A surface that mixes acidic side chains with methionine and aromatic rings poses a chemical problem for a binder. Burying its nonpolar groups is favorable, but nearby carboxylates pay for the water they lose unless they find hydrogen bond donors or positive charges. Such a site, on a helix-turn-helix transcriptional regulator from Cellvibrionaceae, was the target for a nanobody.

Target sequence: MNFIERIKELCRLEDLSREDFAEMCGMRYTRINNVLNSRGHIRIDELEQIGNAFPEYKHWIVFGVELPEAGQISPMTKHESGNSH

Starting nanobody: DVQLVESGGGLVQPGGSLRLSCAYSGSIYAFHSMDWYRQAPGKERELVAGISREPGTGADSTNYADSVKGRFTISRDSAKNTVYLQMNSLKPEDTAVYYCNADRIRSGETYNYWGQGTQVTVSS

The predicted pose of the binder on its target:
């Protein structure tokens, strides 16, 4: 699962539209939409803003893996109802 | 579909403390803001405290009714999908049913949800 796929899955599991996600991150909707449609590259400052909006997901957003010993999980783990794979 | 469930109410002596919890059945991130309200017998429901998330920083923006300022603290634990109201230095006038209320904005529409309430009684 690449970065774009991780953000889309986050939005799905947290029940956020792209507009809601952009507002939470302090980013423009058009910017988020462009990044998620592969029409630009995420900047480091934007990645920091996303991480600030979802503090328990920072590590997974960036690296695609959890770090449970540091309280860093994924939306799949947080919303898990016994369907872990 | 969203449910809000309050807990942590009870009977406490003046000067005591309680912590109320508002647990979300879904994602706390889907909510724009959350407020605590209270309603004493024979009175209108009143705002006690509110919390919202600042865009870009993720910092909590909080507000309080004058009557509880300095005694009550609202906080959020996104990992637990829970908002708390820490109530210190409780007074008899804090006796009420406490409700959590949350706004969700989706596709430009605002949806408002109420919990069932939890009773707080401050009595000697």
């Amino acid at each position: 699962m690449n970065f774009i796929e991780r953000i889309k899955e986050l939005c799905r599991l947290e029940d956020l539209s792209r507009e809601d996600f952009a507002e939470m991150c302090g980013m423009r909707y058009t910017r988020i939409n462009n990044v998620l449609n592969s029409r630009g590259h995420i900047r480091i400052d934007e990645l920091e803003q996303i991480g600030n909006a979802f503090p328990e997901y920072k590590h997974w957003i960036v690296f695609g893996v959890e770090l449970p010993e540091a309280g860093q999980i994924s939306p799949m783990t947080k919303h898990e109802s016994g369907n872990s794979h | 579909d969203v449910q809000l469930v309050e807990s942590g109410g009870g009977l406490v002596q003046p000067g005591g403390s309680l912590r109320l919890s508002c647990a979300y059945s879904g994602s706390i991130y889907a909510f724009h803001s959350m407020d605590w309200y209270r309603q004493a017998p024979g009175k209108e429901r009143e705002l006690v405290a509110g919390i919202s998330r600042e865009p870009g920083t993720g910092a909590d923006s909080t507000n309080y009714a004058d009557s509880v300022k300095g005694r009550f603290t609202i906080s959020r634990d996104s990992a637990k999908n829970t908002v708390y109201l820490q109530m210190n230095s409780l007074k008899p006038e804090d006796t009420a049913v406490y409700y959590c209320n949350a706004d969700r904005i989706r596709s430009g529409e605002t949806y408002n949800y109420w919990g069932q309430g939890t009773q707080v009684t401050v009595s000697s």

All structures and effects on binding described here were calculated, and none was measured. Residues were numbered sequentially along each chain, without an antibody numbering scheme. Each candidate was made from, and compared with, the best design so far, called the parent.

## Candidate 1: position 29

Substituting Y to Q at position 29, in CDR1, gave a nanobody predicted to bind worse. The tyrosine had rested against target E14, M24, F54 and E56 and hydrogen-bonded to E56. With glutamine, no reliable binding arrangement emerged, suggesting that the starting interface depended on the ring.

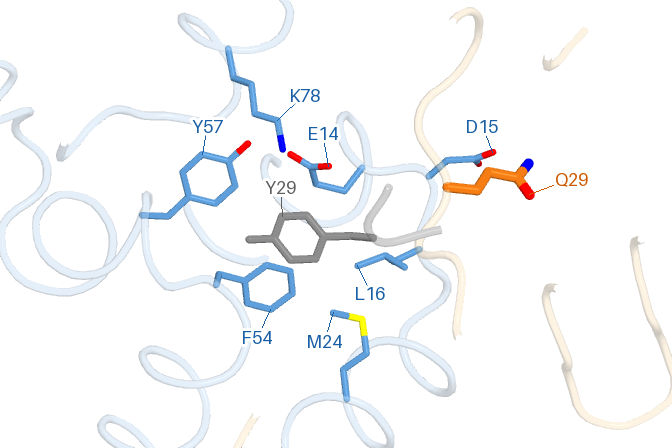
Y to Q at position 29, overlaid on the parent's pose near target E14, M24 and F54, with the old side chain gray, the new one orange and target residues blue. Throughout, dashed lines are the polar contacts of just the one model drawn; a bond that most other predictions lack is treated as absent in the text.

## Candidate 2: position 55

With P to I at position 55, in CDR2, binding was predicted to be worse. The proline had only grazed target E23 through G26, yet the candidate could not be placed with confidence. Proline restricts the backbone, so the loop's shape may have changed.

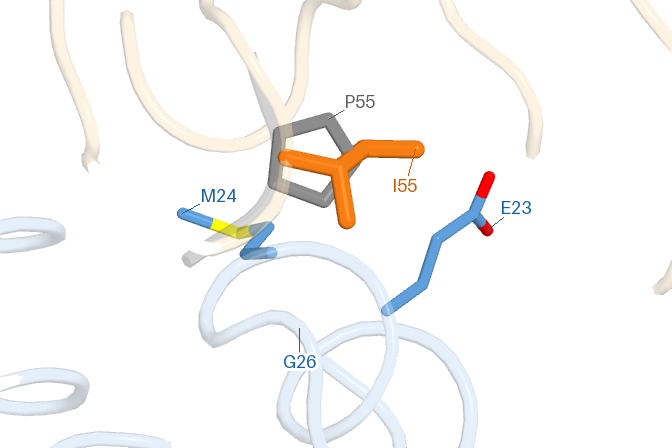
P to I at position 55, beside target E23, M24 and G26.

## Candidate 3: positions 27, 29, 54 and 55

This candidate combined S to Y at position 27, Y to Q at position 29, E to I at position 54 and P to I at position 55. It was predicted to bind far better and became the parent.

The nanobody shifted on the target. Its S27 had touched and hydrogen-bonded to target E14, whereas Y27 lay against E14, M24, F54, E56 and Y57 and hydrogen-bonded to E56, essentially inheriting the role of Y29. Binder Q29 now hydrogen-bonded to the backbone of target A53 and leaned on target P55. In CDR2, I54 lost the glutamate's faint contact with target M24, while I55 remained peripheral.

Elsewhere, binder A30 settled against target M24, and binder R53 gained a hydrogen bond to the M24 backbone and packing against target A53. Binder G56 lost its backbone hydrogen bond to M24, and binder R104 its salt bridge to target D15.

Substitutions that had been unfavorable alone were thus accommodated together. Relocating the tyrosine was a plausible reason, but no single substitution could be credited.

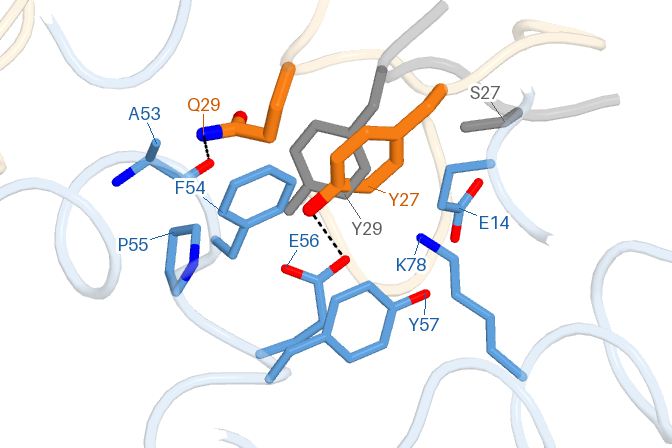
S to Y at position 27 and Y to Q at position 29, with target E14, A53, F54, P55, E56 and Y57.

## Candidate 4: position 32

H to A at position 32, in CDR1, was predicted to bind far worse and yielded no dependable pose. The histidine had made no lasting contact with the target, so contacts did not explain the loss. It may have supported the loop.

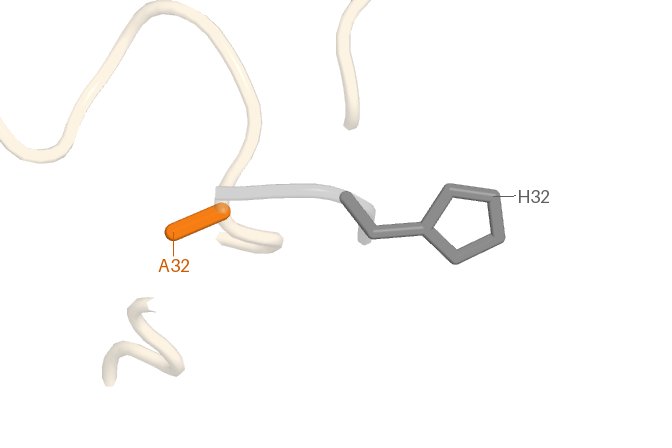
H to A at position 32, with no target residue close enough to draw.

## Candidate 5: position 104

Predicted binding was far worse after R to L at position 104, in CDR3. In the parent, this arginine formed a salt bridge with target D20. Leucine offered the carboxylate neither charge nor hydrogen bonds, which probably explained why no convincing complex was found.

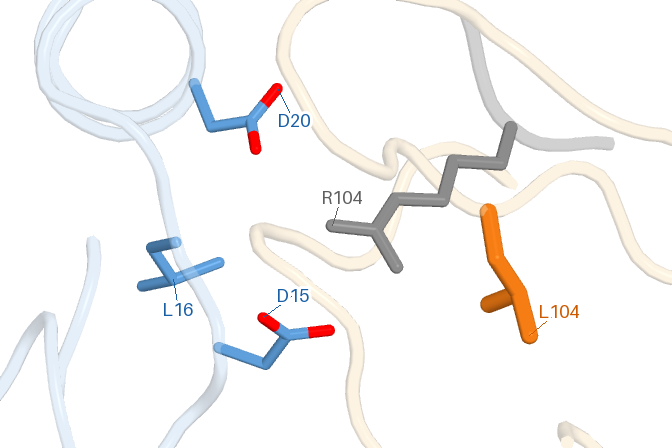
R to L at position 104, overlaid on the parent's pose near target D15, L16 and D20.

## Candidate 6: position 34

M to T at position 34, in CDR1, was predicted to bind better and was carried forward. Neither residue engaged the target steadily, and binder R53 even lost its packing against target A53. The contacts left the gain unexplained, although altered packing beneath the loops was possible.

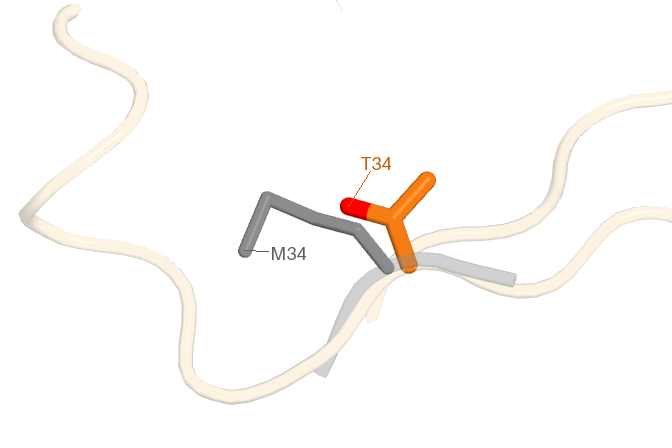
M to T at position 34, with no target residue within drawing range.

## Candidate 7: position 58

The candidate with G to L at position 58, in CDR2, was predicted to bind worse. Glycine had scarcely reached target N52, while leucine packed against target N52 and P55. The added contact may have been outweighed by the loss of glycine's backbone freedom.

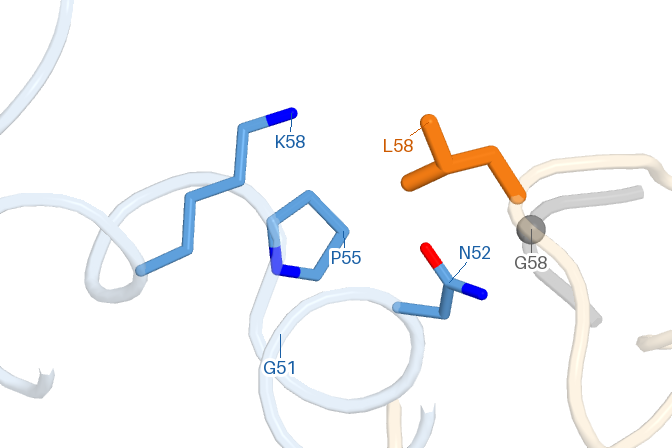
G to L at position 58, near target G51, N52, P55 and K58.

## Candidate 8: position 55

I to H at position 55 was predicted to bind worse. Isoleucine had brushed target E23 through G26, but histidine brushed only E23. The polar ring perhaps fitted this edge less well, though such light contacts were thin evidence.

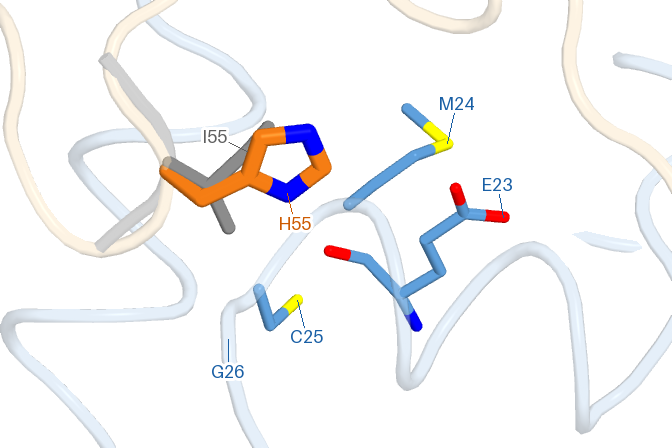
I to H at position 55, alongside target E23, M24, C25 and G26.

## Candidate 9: position 103

A charge reversal, D to R at position 103 in CDR3, was predicted to bind better and supplied the next parent. Neither side chain held a contact with the target. A more positive loop might have suited the acidic site at a distance, but no direct interaction accounted for the gain.

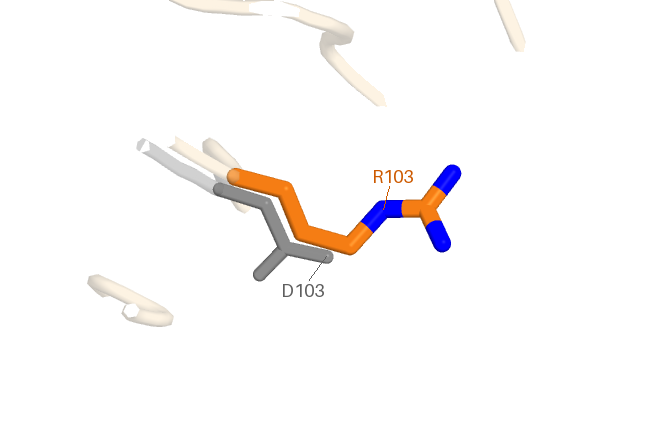
D to R at position 103, with no target residue near enough to show.

## Candidate 10: position 53

R to Q at position 53, in CDR2, was predicted to bind about equally well, and the parent was kept. The arginine's hydrogen bond to the target M24 backbone disappeared, leaving glutamine without a steady partner. Binder T57 gained a backbone hydrogen bond to target N52, which may have compensated.

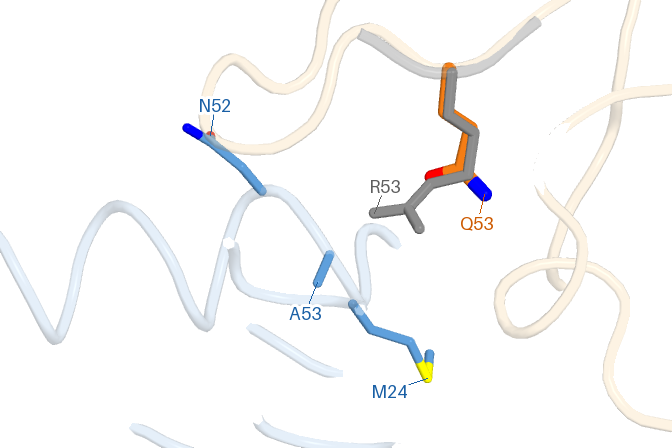
R to Q at position 53, with target M24, N52 and A53.

## Candidate 11: position 27

After Y to W at position 27, the nanobody was predicted to bind far worse. No trustworthy pose replaced the one in which tyrosine lay among target E14, M24, F54, E56 and Y57. Tryptophan is larger and lacks the hydroxyl available for bonding to E56, so aromatic character alone appeared insufficient.

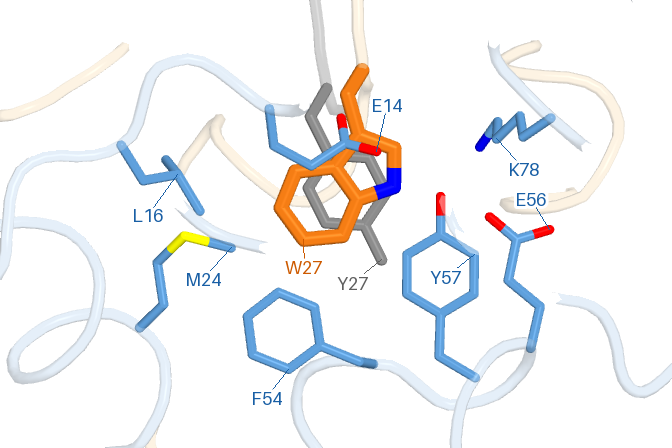
Y to W at position 27, among target E14, L16, M24, F54, E56 and Y57.

## Candidate 12: position 26

G to S at position 26, in CDR1, left predicted binding essentially unchanged and was not retained. Neither residue made persistent contact with the target, so the small added side chain seemed simply to be tolerated.

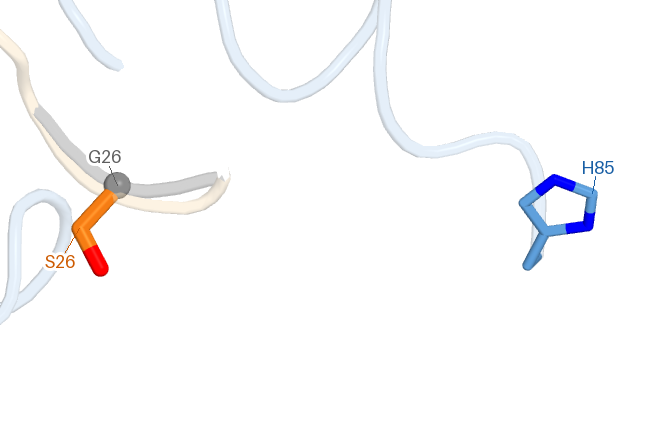
G to S at position 26, with target H85.

## Candidate 13: position 106

R to W at position 106, in CDR3, was predicted to bind far worse. Like binder R104, this arginine had formed a salt bridge with target D20. A bulky neutral ring could not supply that pairing, a likely reason the candidate lacked a credible pose.

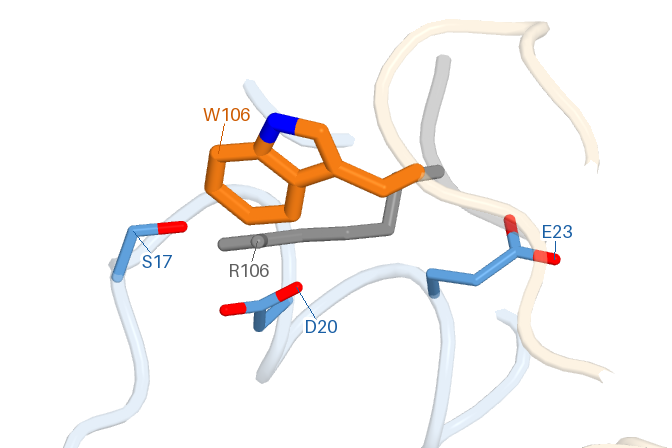
R to W at position 106, near target S17, D20 and E23.

## Candidate 14: position 55

Far worse binding was predicted for I to G at position 55. Glycine still skimmed target E23 through G26. Binder R53 exchanged its hydrogen bond to the target M24 backbone for packing on M24 and a salt bridge with E23, so lost contacts hardly explained the drop. Together with the proline and histidine results, this suggested that position 55 influenced loop shape, with a preference that depended on the surrounding sequence.

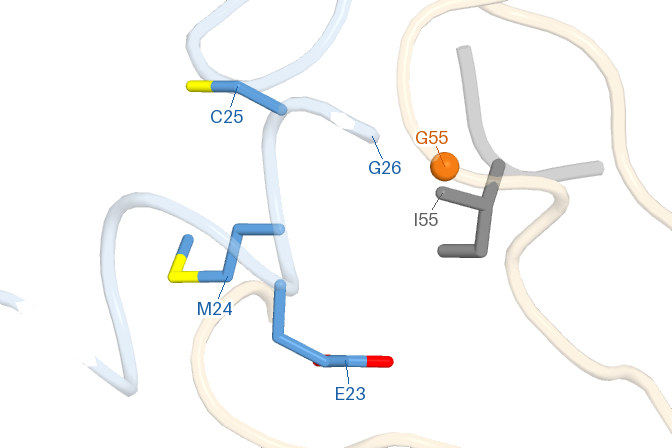
I to G at position 55, beside target E23, M24, C25 and G26.

## Candidate 15: positions 30, 56, 105 and 107

Together, A to Y at position 30, G to I at position 56, I to Y at position 105 and S to Y at position 107 were predicted to bind far worse. In the parent, A30 had lightly touched target L16 and M24, and I105 target E23. Binder G56 had a backbone hydrogen bond to target N52, while S107 had a hydrogen bond to target E19 and a backbone one to E23. Every replacement was larger, so crowding may have prevented a reliable pose, but no individual cause was isolated.

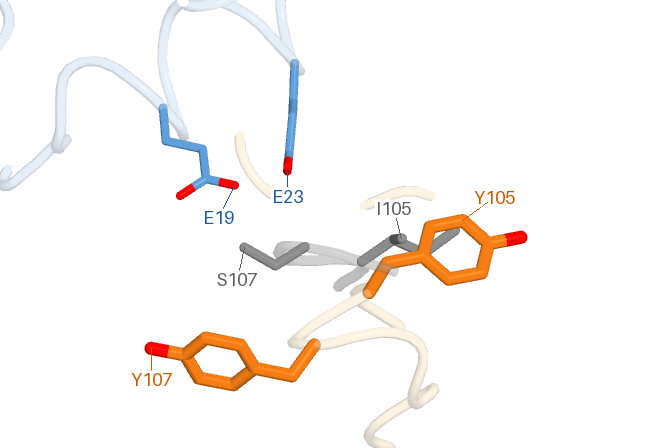
I to Y at position 105 and S to Y at position 107, overlaid on the parent's pose near target E19 and E23.

## Candidate 16: positions 30, 58, 104 and 107

A to V at position 30, G to M at position 58, R to Y at position 104 and S to H at position 107 also gave a candidate predicted to bind far worse, with its placement uncertain. It enlarged the lightly contacting A30 and G58 and replaced the binder's partners for target D20 and E19. Losing R104 fitted the earlier leucine result, though the other substitutions could have contributed.

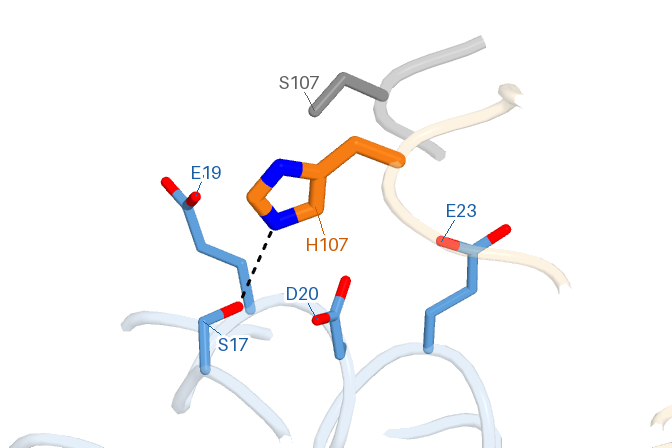
S to H at position 107, near target S17, E19, D20 and E23.

## Candidate 17: positions 27, 53, 54 and 56

The combination of Y to S at position 27, R to Y at position 53, I to L at position 54 and G to F at position 56 was predicted to bind far worse, and no clear pose emerged. Binder R53 and G56 had hydrogen-bonded to target M24 and N52, respectively, while I54 had no steady contact. Removing the Y27 ring from the patch around target F54 was a likely cause, but its effect could not be separated.

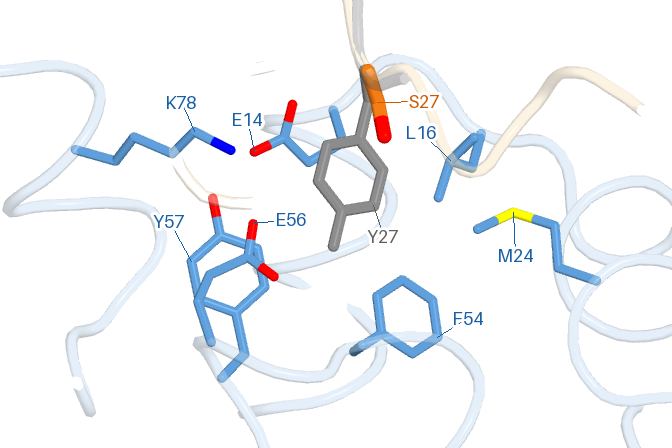
Y to S at position 27, overlaid on the parent's pose among target E14, M24, F54, E56 and Y57.

## What the predictions favored

Candidate 9 was the best design overall, with a confidently modelled interface and far better predicted binding than the start. It carried the new residues Y27, Q29, T34, I54, I55 and R103.

Final nanobody: DVQLVESGGGLVQPGGSLRLSCAYSGYIQAFHSTDWYRQAPGKERELVAGISRIIGTGADSTNYADSVKGRFTISRDSAKNTVYLQMNSLKPEDTAVYYCNARRIRSGETYNYWGQGTQVTVSS

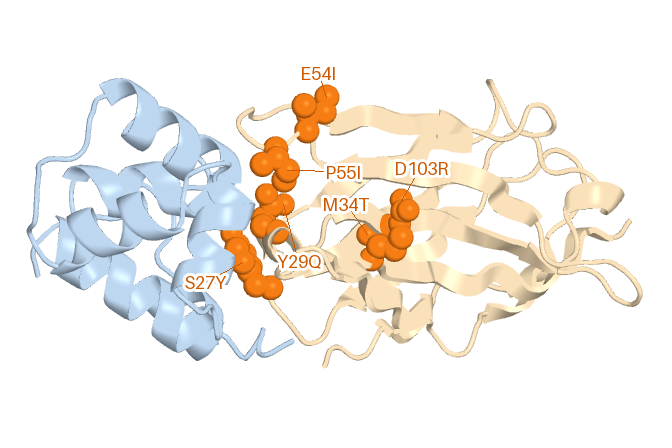
The final complex, with the target pale blue, the binder pale orange and side chains that differ from the start as orange spheres.

The predictions favored a tyrosine at binder position 27, covering the patch around target M24, F54 and Y57 and hydrogen-bonding to E56, with Q29 beside it reaching the target A53 backbone. On the acidic helix, they favored arginines at positions 104 and 106 for target D20, accompanied by the small, polar S107 for E19 and E23. Binder G56 bonded to target N52, and framework S78 and A79 met target E56, with S78 also bonding to K78. Binder R53 contributed a hydrogen bond but could give way to glutamine.

At positions with little or no contact, the predictions favored H32, T34, I55, G58 and R103. They argued against replacing the aspartate's arginine partners with neutral residues, enlarging Y27 to tryptophan, or adding bulk at several loop positions at once.